A tyrosine on a helix, with a pair of acidic residues a few positions before it and hydrophobic side chains nearby, is the landmark of this site on a bacterial DUF1871 domain-containing protein. The binder is a 112-residue nanobody (VHH), numbered sequentially rather than by an antibody scheme. Every structure and every effect on binding described here is a computational prediction, not a measurement.

Target sequence: MANVEAVQAILRRWDPMDLAPGEFAPADEYDSYAPQIVSLVAQGCSVEQIFDHLQRLRSGMVCMRENPKHDKEIAGEIIATLRGDLGMDFNPSVSQ

Starting nanobody: EVQLVESGGGLVQAGGSLRLSCVASGITISNNPMAWYRQPPGNERDWVATIMPSSTYYADSVKGRFTVSRDNAKNTLYLQMNSLEPEDTATYYCWDHLNFIWGQGTLVTVSS

A model of the two together, with the target as the first chain:
């Protein structure tokens, strides 16, 4: 539950459809993606595998624009958050 | 087995209406991001509409004419299509965006 909530917050900053959840769209628009991502990380998926998953999700969304740099940053943030910041200075960059 | 099965397609006159259904089995879709796509004859699959947990989104070509909805008790996604035009002729597919599952499609033919 706490892991799911942490990933939900990260996914709101990921915001691939440019919806601004909590400002111009309901905060929960991406929340349903979080449990599966938590499960993938728990199964030992690498940052690259989480990145691939985010790219796959983005490719099916209405915006259709690729953003691999952002997806990679978000994947890294998810891994760092769920694995306890493994000595990385990876910052959940919009946590403020 | 996990399946999405579309139904409700058929032949309809321009200006008419149809309601498509997509029944899910083997999964619950009540909070899943879901979408409708269509593939006109001889063309690529195009996005039509998306339903998120709290919001809906539509392609410009169908705004005001099509409405996506779901009935959680029936585990079913709907597409209400009004004011149909010949350009709406296509095979319509249901898509579960969370699980990456396509339905098999239902053909809609709109005659002029």
């Amino acid at each position: 539950m706490a892991n799911v909530e942490a990933v939900q917050a990260i996914l709101r900053r990921w915001d691939p459809m440019d919806l601004a959840p909590g400002e111009f769209a309901p905060a929960d628009e991406y929340d349903s993606y979080a449990p599966q991502i938590v499960s993938l990380v728990a199964q030992g998926c690498s940052v690259e595998q989480i990145f691939d998953h985010l790219q796959r999700l983005r490719s099916g969304m209405v915006c259709m624009r690729e953003n691999p740099k952002h997806d990679k940053e978000i994947a890294g943030e998810i891994i760092a958050t769920l694995r306890g910041d493994l000595g990385m200075d990876f910052n959940p960059s919009v946590s403020q | 087995e996990v399946q999405l099965v579309e139904s409700g397609g058929g032949l309809v006159q321009a200006g008419g209406s149809l309601r498509l259904s997509c029944v899910a089995s083997g999964i619950t879709i009540s909070n899943n991001p879901m979408a409708w796509y269509r593939q006109p004859p001889g063309n690529e699959r195009d996005w039509v509409a998306t339903i998120m947990p709290s919001s809906t989104y539509y392609a410009d070509s169908v705004k005001g004419r099509f409405t996506v909805s779901r009935d959680n008790a029936k585990n079913t996604l709907y597409l209400q299509m009004n004011s149909l035009e010949p350009e709406d002729t296509a095979t319509y597919y249901c898509w579960d965006h969370l699980n990456f599952i396509w339905g098999q499609g239902t053909l809609v033919t709109v005659s002029s």

The starting design, which the prediction cannot place reliably on the target, is the first running best. Each trial mutates the running best and is compared with it.

Trial 1, P53I/H97L, underperforms in silico. It puts aliphatic side chains into CDR2 and CDR3, but the nanobody still finds no settled position, so there are no contacts to explain the result.

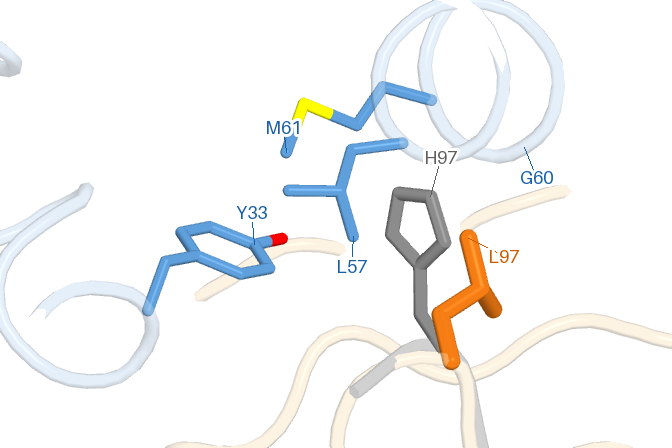
H97L near target Tyr33, Leu57, Gly60 and Met61, with the old side chain gray, the new one orange and target residues blue. Here and below, any dashes link polar atoms that lie close in one sampled model; some don't hold up in repeat predictions, and the text doesn't count them.

Trial 2 makes T50I/H97V and is predicted to weaken binding. These branched hydrophobic residues, again in CDR2 and CDR3, also leave the placement uncertain. The starting design stays.

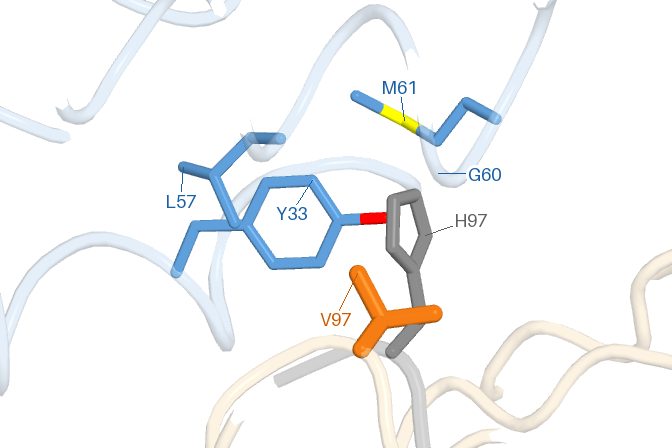
H97V with target Tyr33, Leu57, Gly60 and Met61.

In trial 3, N31R/H97Q outperforms the start in silico by a wide margin and becomes the running best. A well-defined complex appears. Arg31 in CDR1 forms a salt bridge with target Asp28 and a backbone hydrogen bond to target Ser32. Gln97 in CDR3 lies against target Tyr33 and Gly60, and hydrogen-bonds to Tyr33 and the backbone of target Leu57. Its amide offers polar bonds that leucine and valine cannot, though the credit cannot be divided between the two mutations.

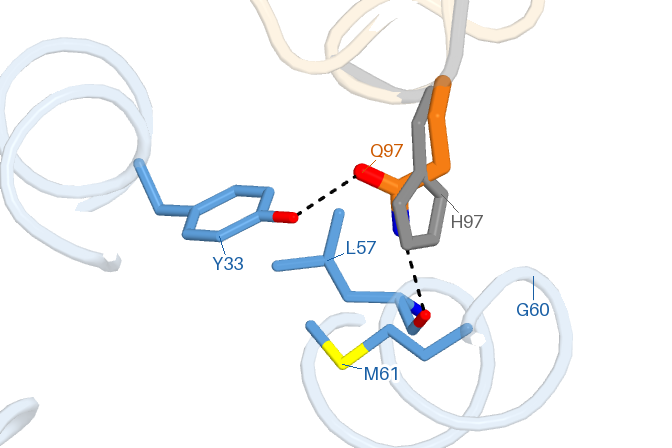
H97Q with target Tyr33, Leu57, Gly60 and Met61.

Trial 4, T50I/N99S, is predicted to weaken binding and is dropped. Binder Thr50 only grazes target Val62, whereas isoleucine rests against both Met61 and Val62. In CDR3, the shorter Ser99 gives up asparagine's faint contact with target Gln36. Binder Leu98 gains a backbone hydrogen bond to Gln36, but Gln97 leaves target Gly60. Disturbing CDR3 may cost more than the added packing returns.

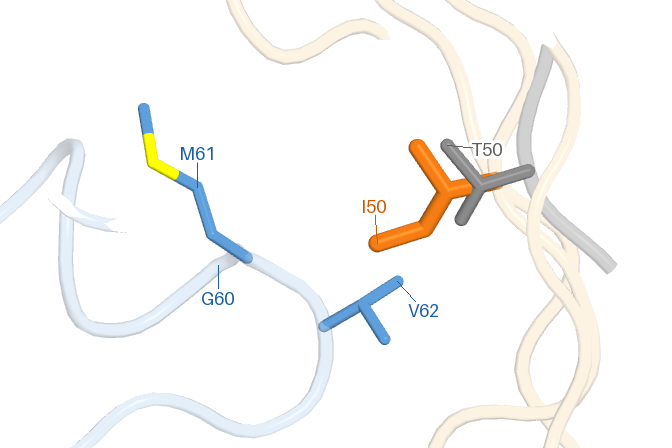
T50I with target Gly60, Met61 and Val62.

With P53S alone, trial 5 outperforms the running best in silico and replaces it. The CDR2 proline only leans on target Glu29. Serine touches both Asp28 and Glu29 and hydrogen-bonds to Asp28, while binder Leu98 gains contact with target Ser32 and Gln36. A small hydrogen-bond donor plausibly suits this acidic spot better than proline, which has no donor.

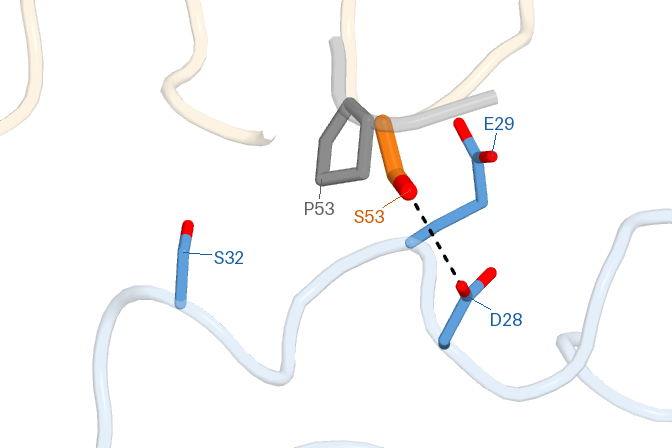
P53S with target Asp28, Glu29 and Ser32.

Trial 6 combines S53L/F100W and underperforms in silico. Leu53 still touches target Asp28 but loses the hydrogen bond and the contact with Glu29. In CDR3, Phe100 lies against target Arg56 and Leu57, and the larger tryptophan trades Leu57 for Gly60. Binder Leu98 and Asn99 also lose their hold on target Gln36, and Leu98 leaves Ser32. Either mutation could be responsible, and neither is kept.

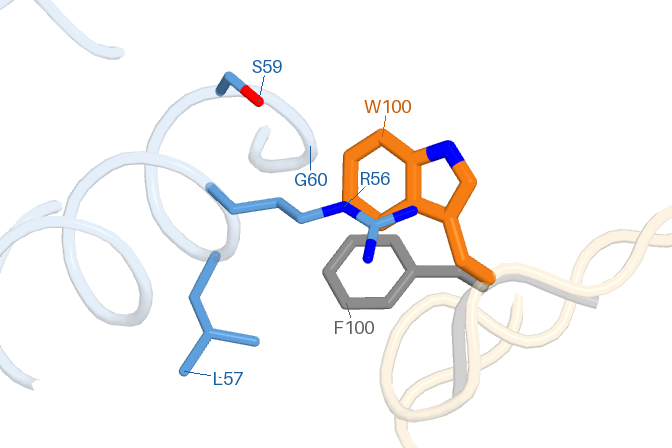
F100W with target Arg56, Leu57, Ser59 and Gly60.

For trial 7, W95Q/L98F, the prediction is much weaker binding. In the running best, CDR3 Trp95 rests on target Gly60, and Leu98 fits against target Ser32, Tyr33 and Gln36. With one ring removed and another added, the nanobody can no longer be placed with confidence. Lost support at 95 or crowding at 98 are both possible causes.

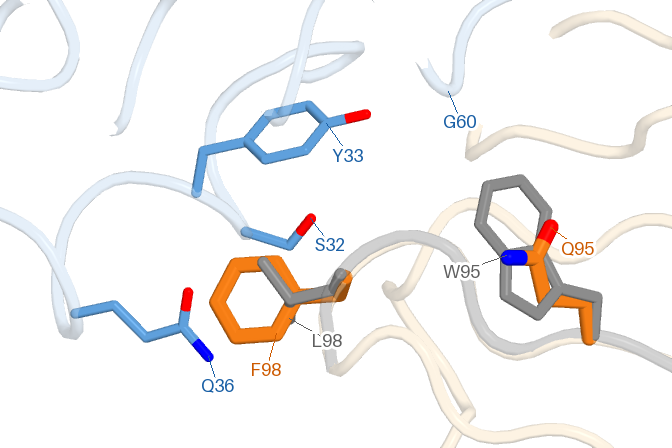
W95Q/L98F laid onto the earlier design's pose, with target Ser32, Tyr33, Gln36 and Gly60.

Trial 8, S55A, leaves predicted binding about the same, and the running best stands. The CDR2 serine hydrogen-bonds to target Glu29, and alanine reaches the same residue through its backbone. The hydroxyl therefore seems dispensable.

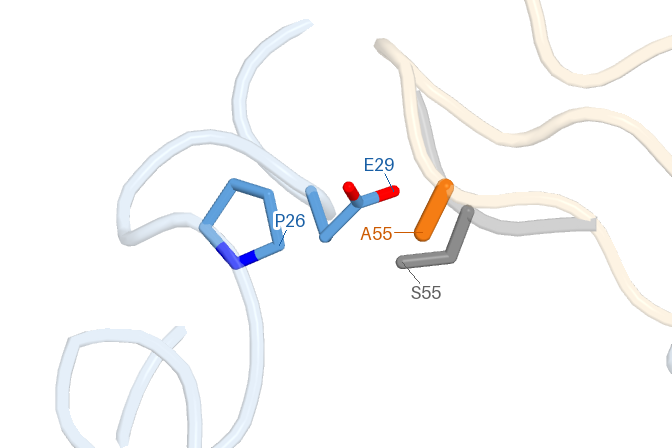
S55A with target Pro26 and Glu29.

S55L/L98N, in trial 9, underperforms heavily in silico. Leu55 replaces the serine's bond to target Glu29 with a backbone one and lies against Pro26 and Glu29. Asn98 keeps target Tyr33 and bonds to the backbone of Ser32, but loses leucine's packing with Ser32 and Gln36. Binder Ser53 lets go of target Asp28, and binder Tyr57 shifts from target Leu19 to Val62. Both loops appear unsettled, and the variant is discarded.

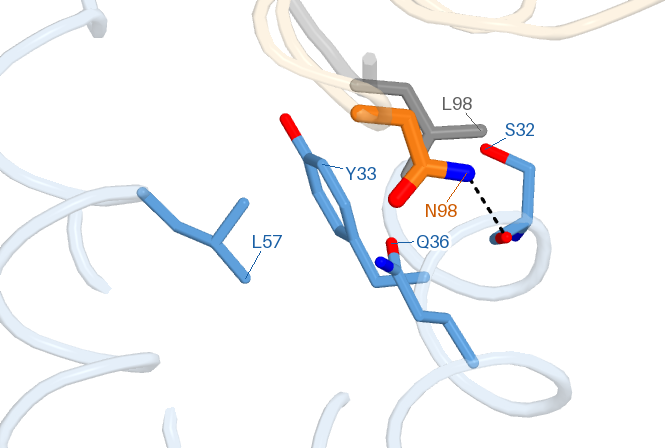
L98N with target Ser32, Tyr33, Gln36 and Leu57.

Trial 10 makes the single mutation L98K, which is predicted to weaken binding. Of leucine's three target partners, Ser32, Tyr33 and Gln36, lysine retains only Tyr33, and binder Asn99 loses its hydrogen bond to Gln36. A compact nonpolar side chain seems to fit this helix face better than a long charged one, so Leu98 stays.

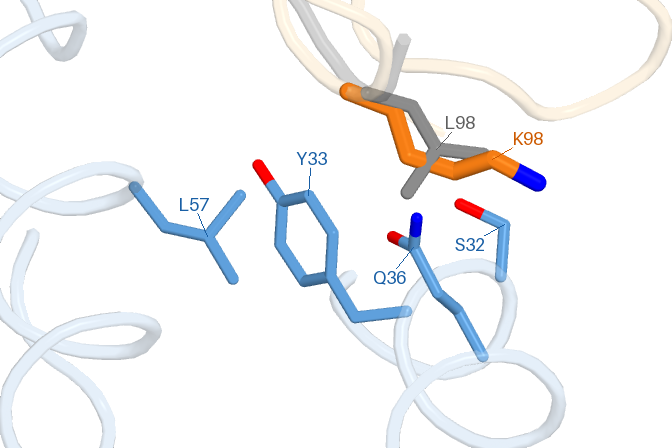
L98K with target Ser32, Tyr33, Gln36 and Leu57.

Trial 11, S55A/T56A, is predicted to strengthen binding, and both CDR2 mutations are carried forward. Ala55 touches target Pro26 and bonds to Glu29 through its backbone. Binder Tyr57 gains a hydrogen bond to Glu29, and Ser53 switches its bond from the side chain of target Asp28 to its backbone. Since S55A alone is neutral, the gain points to T56A, at least alongside Ala55. Neither threonine nor alanine at 56 has a steady target contact, so the effect is probably indirect, perhaps through loop shape.

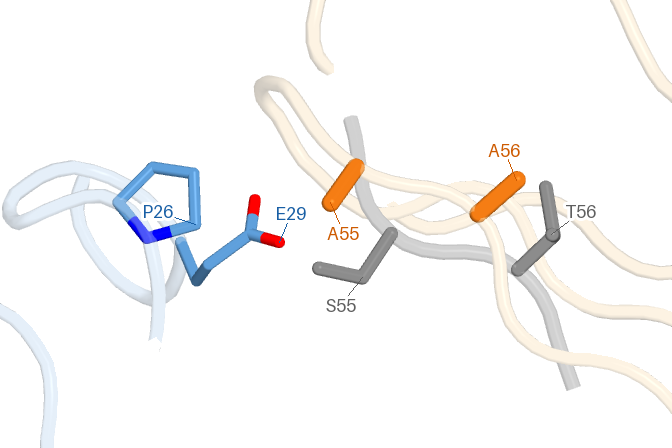
S55A/T56A with target Pro26 and Glu29.

In trial 12, S53D is predicted to weaken binding sharply. Aspartate still touches target Asp28 and Glu29, but loses serine's hydrogen bonds and puts a negative charge close to Asp28. The salt bridge from binder Arg31 to Asp28 disappears, as does the bond from Asn99 to target Gln36. Charge repulsion is the likely cause, and new contacts with target Gly60, Val62 and Gln36 do not compensate. Ser53 stays.

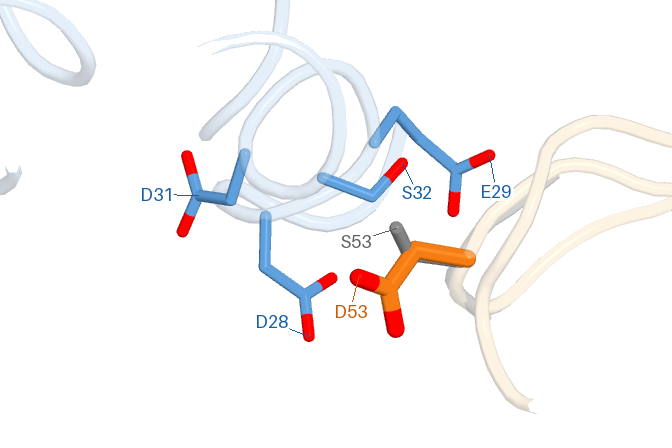
S53D with target Asp28, Glu29, Asp31 and Ser32.

Trial 13 brings P33V/S53T and underperforms in silico by a large margin. Valine in CDR1 touches target Tyr33 as proline does, and Thr53 keeps serine's contacts while adding a hydrogen bond to the backbone of target Glu29. Farther away, binder Leu98 and Asn99 both lose target Gln36. The local contacts do not explain so large a drop, and neither mutation is kept.

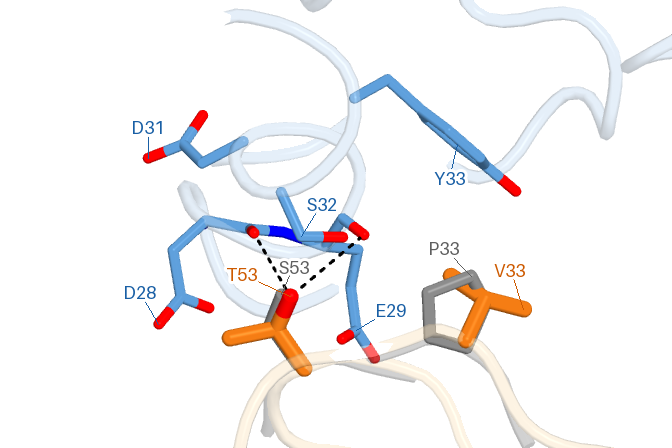
P33V/S53T with target Asp28, Glu29, Asp31, Ser32 and Tyr33.

S53R/Q97N, trial 14, underperforms in silico and is set aside. Arg53 forms a salt bridge with target Asp28 and a hydrogen bond to Ser32, but binder Arg31 loses its own bridge, so the ion pair merely changes hands. The shorter Asn97 keeps glutamine's hydrogen bonds yet no longer packs against target Tyr33. Contacts with target Pro26 and Gln36 also thin out, and gains at Met17, Gly60 and Met61 apparently fall short.

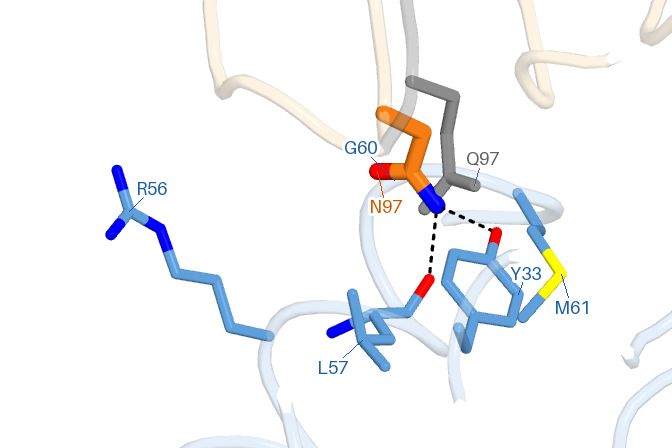
Q97N with target Tyr33, Arg56, Leu57, Gly60 and Met61.

Trial 15, R31H/Y57W, is predicted to weaken binding greatly. Histidine, shorter and mostly neutral, keeps the backbone bond to target Ser32 but not the salt bridge with Asp28. In CDR2, tryptophan adds target Met17 to the Leu19 contact but gives up tyrosine's hydrogen bond to Glu29. Binder Ser54 gains a bond to Glu29, while Ser53 slips off Asp28. The loosened grip on the acidic pair probably matters most, and the running best holds.

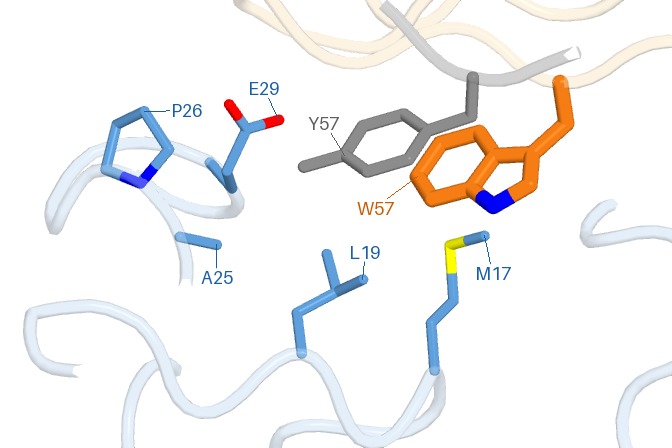
Y57W with target Met17, Leu19, Ala25, Pro26 and Glu29.

Trial 16 makes A55S/Q97E, which underperforms in silico. Ser55 keeps alanine's contacts and adds a hydrogen bond to target Glu29. Glu97 loses all of glutamine's interactions with target Tyr33, Leu57 and Gly60 and touches only Met61, while binder Leu98 and Asn99 leave target Gln36. Glutamate is the likelier culprit, since its carboxylate cannot donate hydrogen bonds as the amide does.

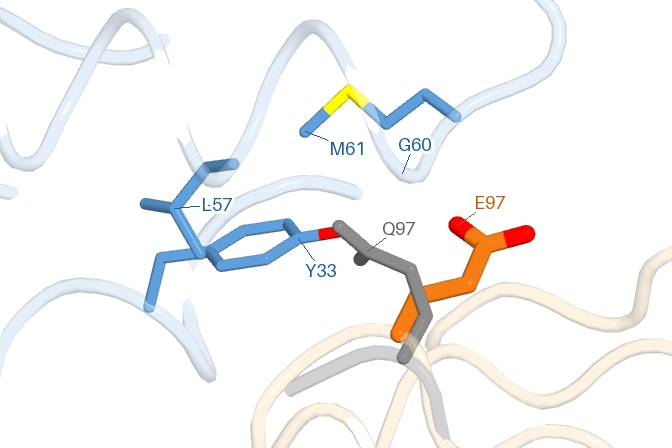
Q97E with target Tyr33, Leu57, Gly60 and Met61.

The best design overall comes from trial 11 and carries N31R/P53S/S55A/T56A/H97Q. It far outperforms the start in silico, with a confidently predicted interface.

Final nanobody: EVQLVESGGGLVQAGGSLRLSCVASGITISRNPMAWYRQPPGNERDWVATIMSSAAYYADSVKGRFTVSRDNAKNTLYLQMNSLEPEDTATYYCWDQLNFIWGQGTLVTVSS

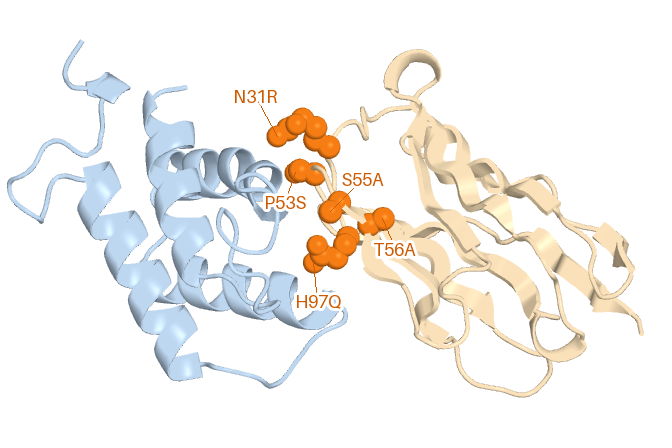
The final complex, with the target pale blue, the binder pale orange and side chains that differ from the start as orange spheres.

At the target's Asp28 and Glu29, the predictions favor one positive charge and a set of hydrogen bonds: binder Arg31 for the salt bridge, a small serine at 53, Ser54 beside it, and Tyr57 bonding to Glu29 while touching target Leu19. Alanines at binder 55 and 56 are favored as a pair. Around target Tyr33, they favor the neutral amide of Gln97 and the compact hydrophobic Leu98, with Asn99 bonding to target Gln36. Binder Pro33, Met52, Phe100 and framework Trp47 complete the modelled packing.

The clearest things to avoid are a negative charge at binder 53 and lysine at 98, each predicted to weaken binding on its own. Larger residues at 53, glutamate or asparagine at 97, and histidine at 31 also appear in disfavored designs, though only with a second mutation. Extra contacts seldom help in these predictions when they come at the cost of the hold on target Asp28, Tyr33 or Gln36.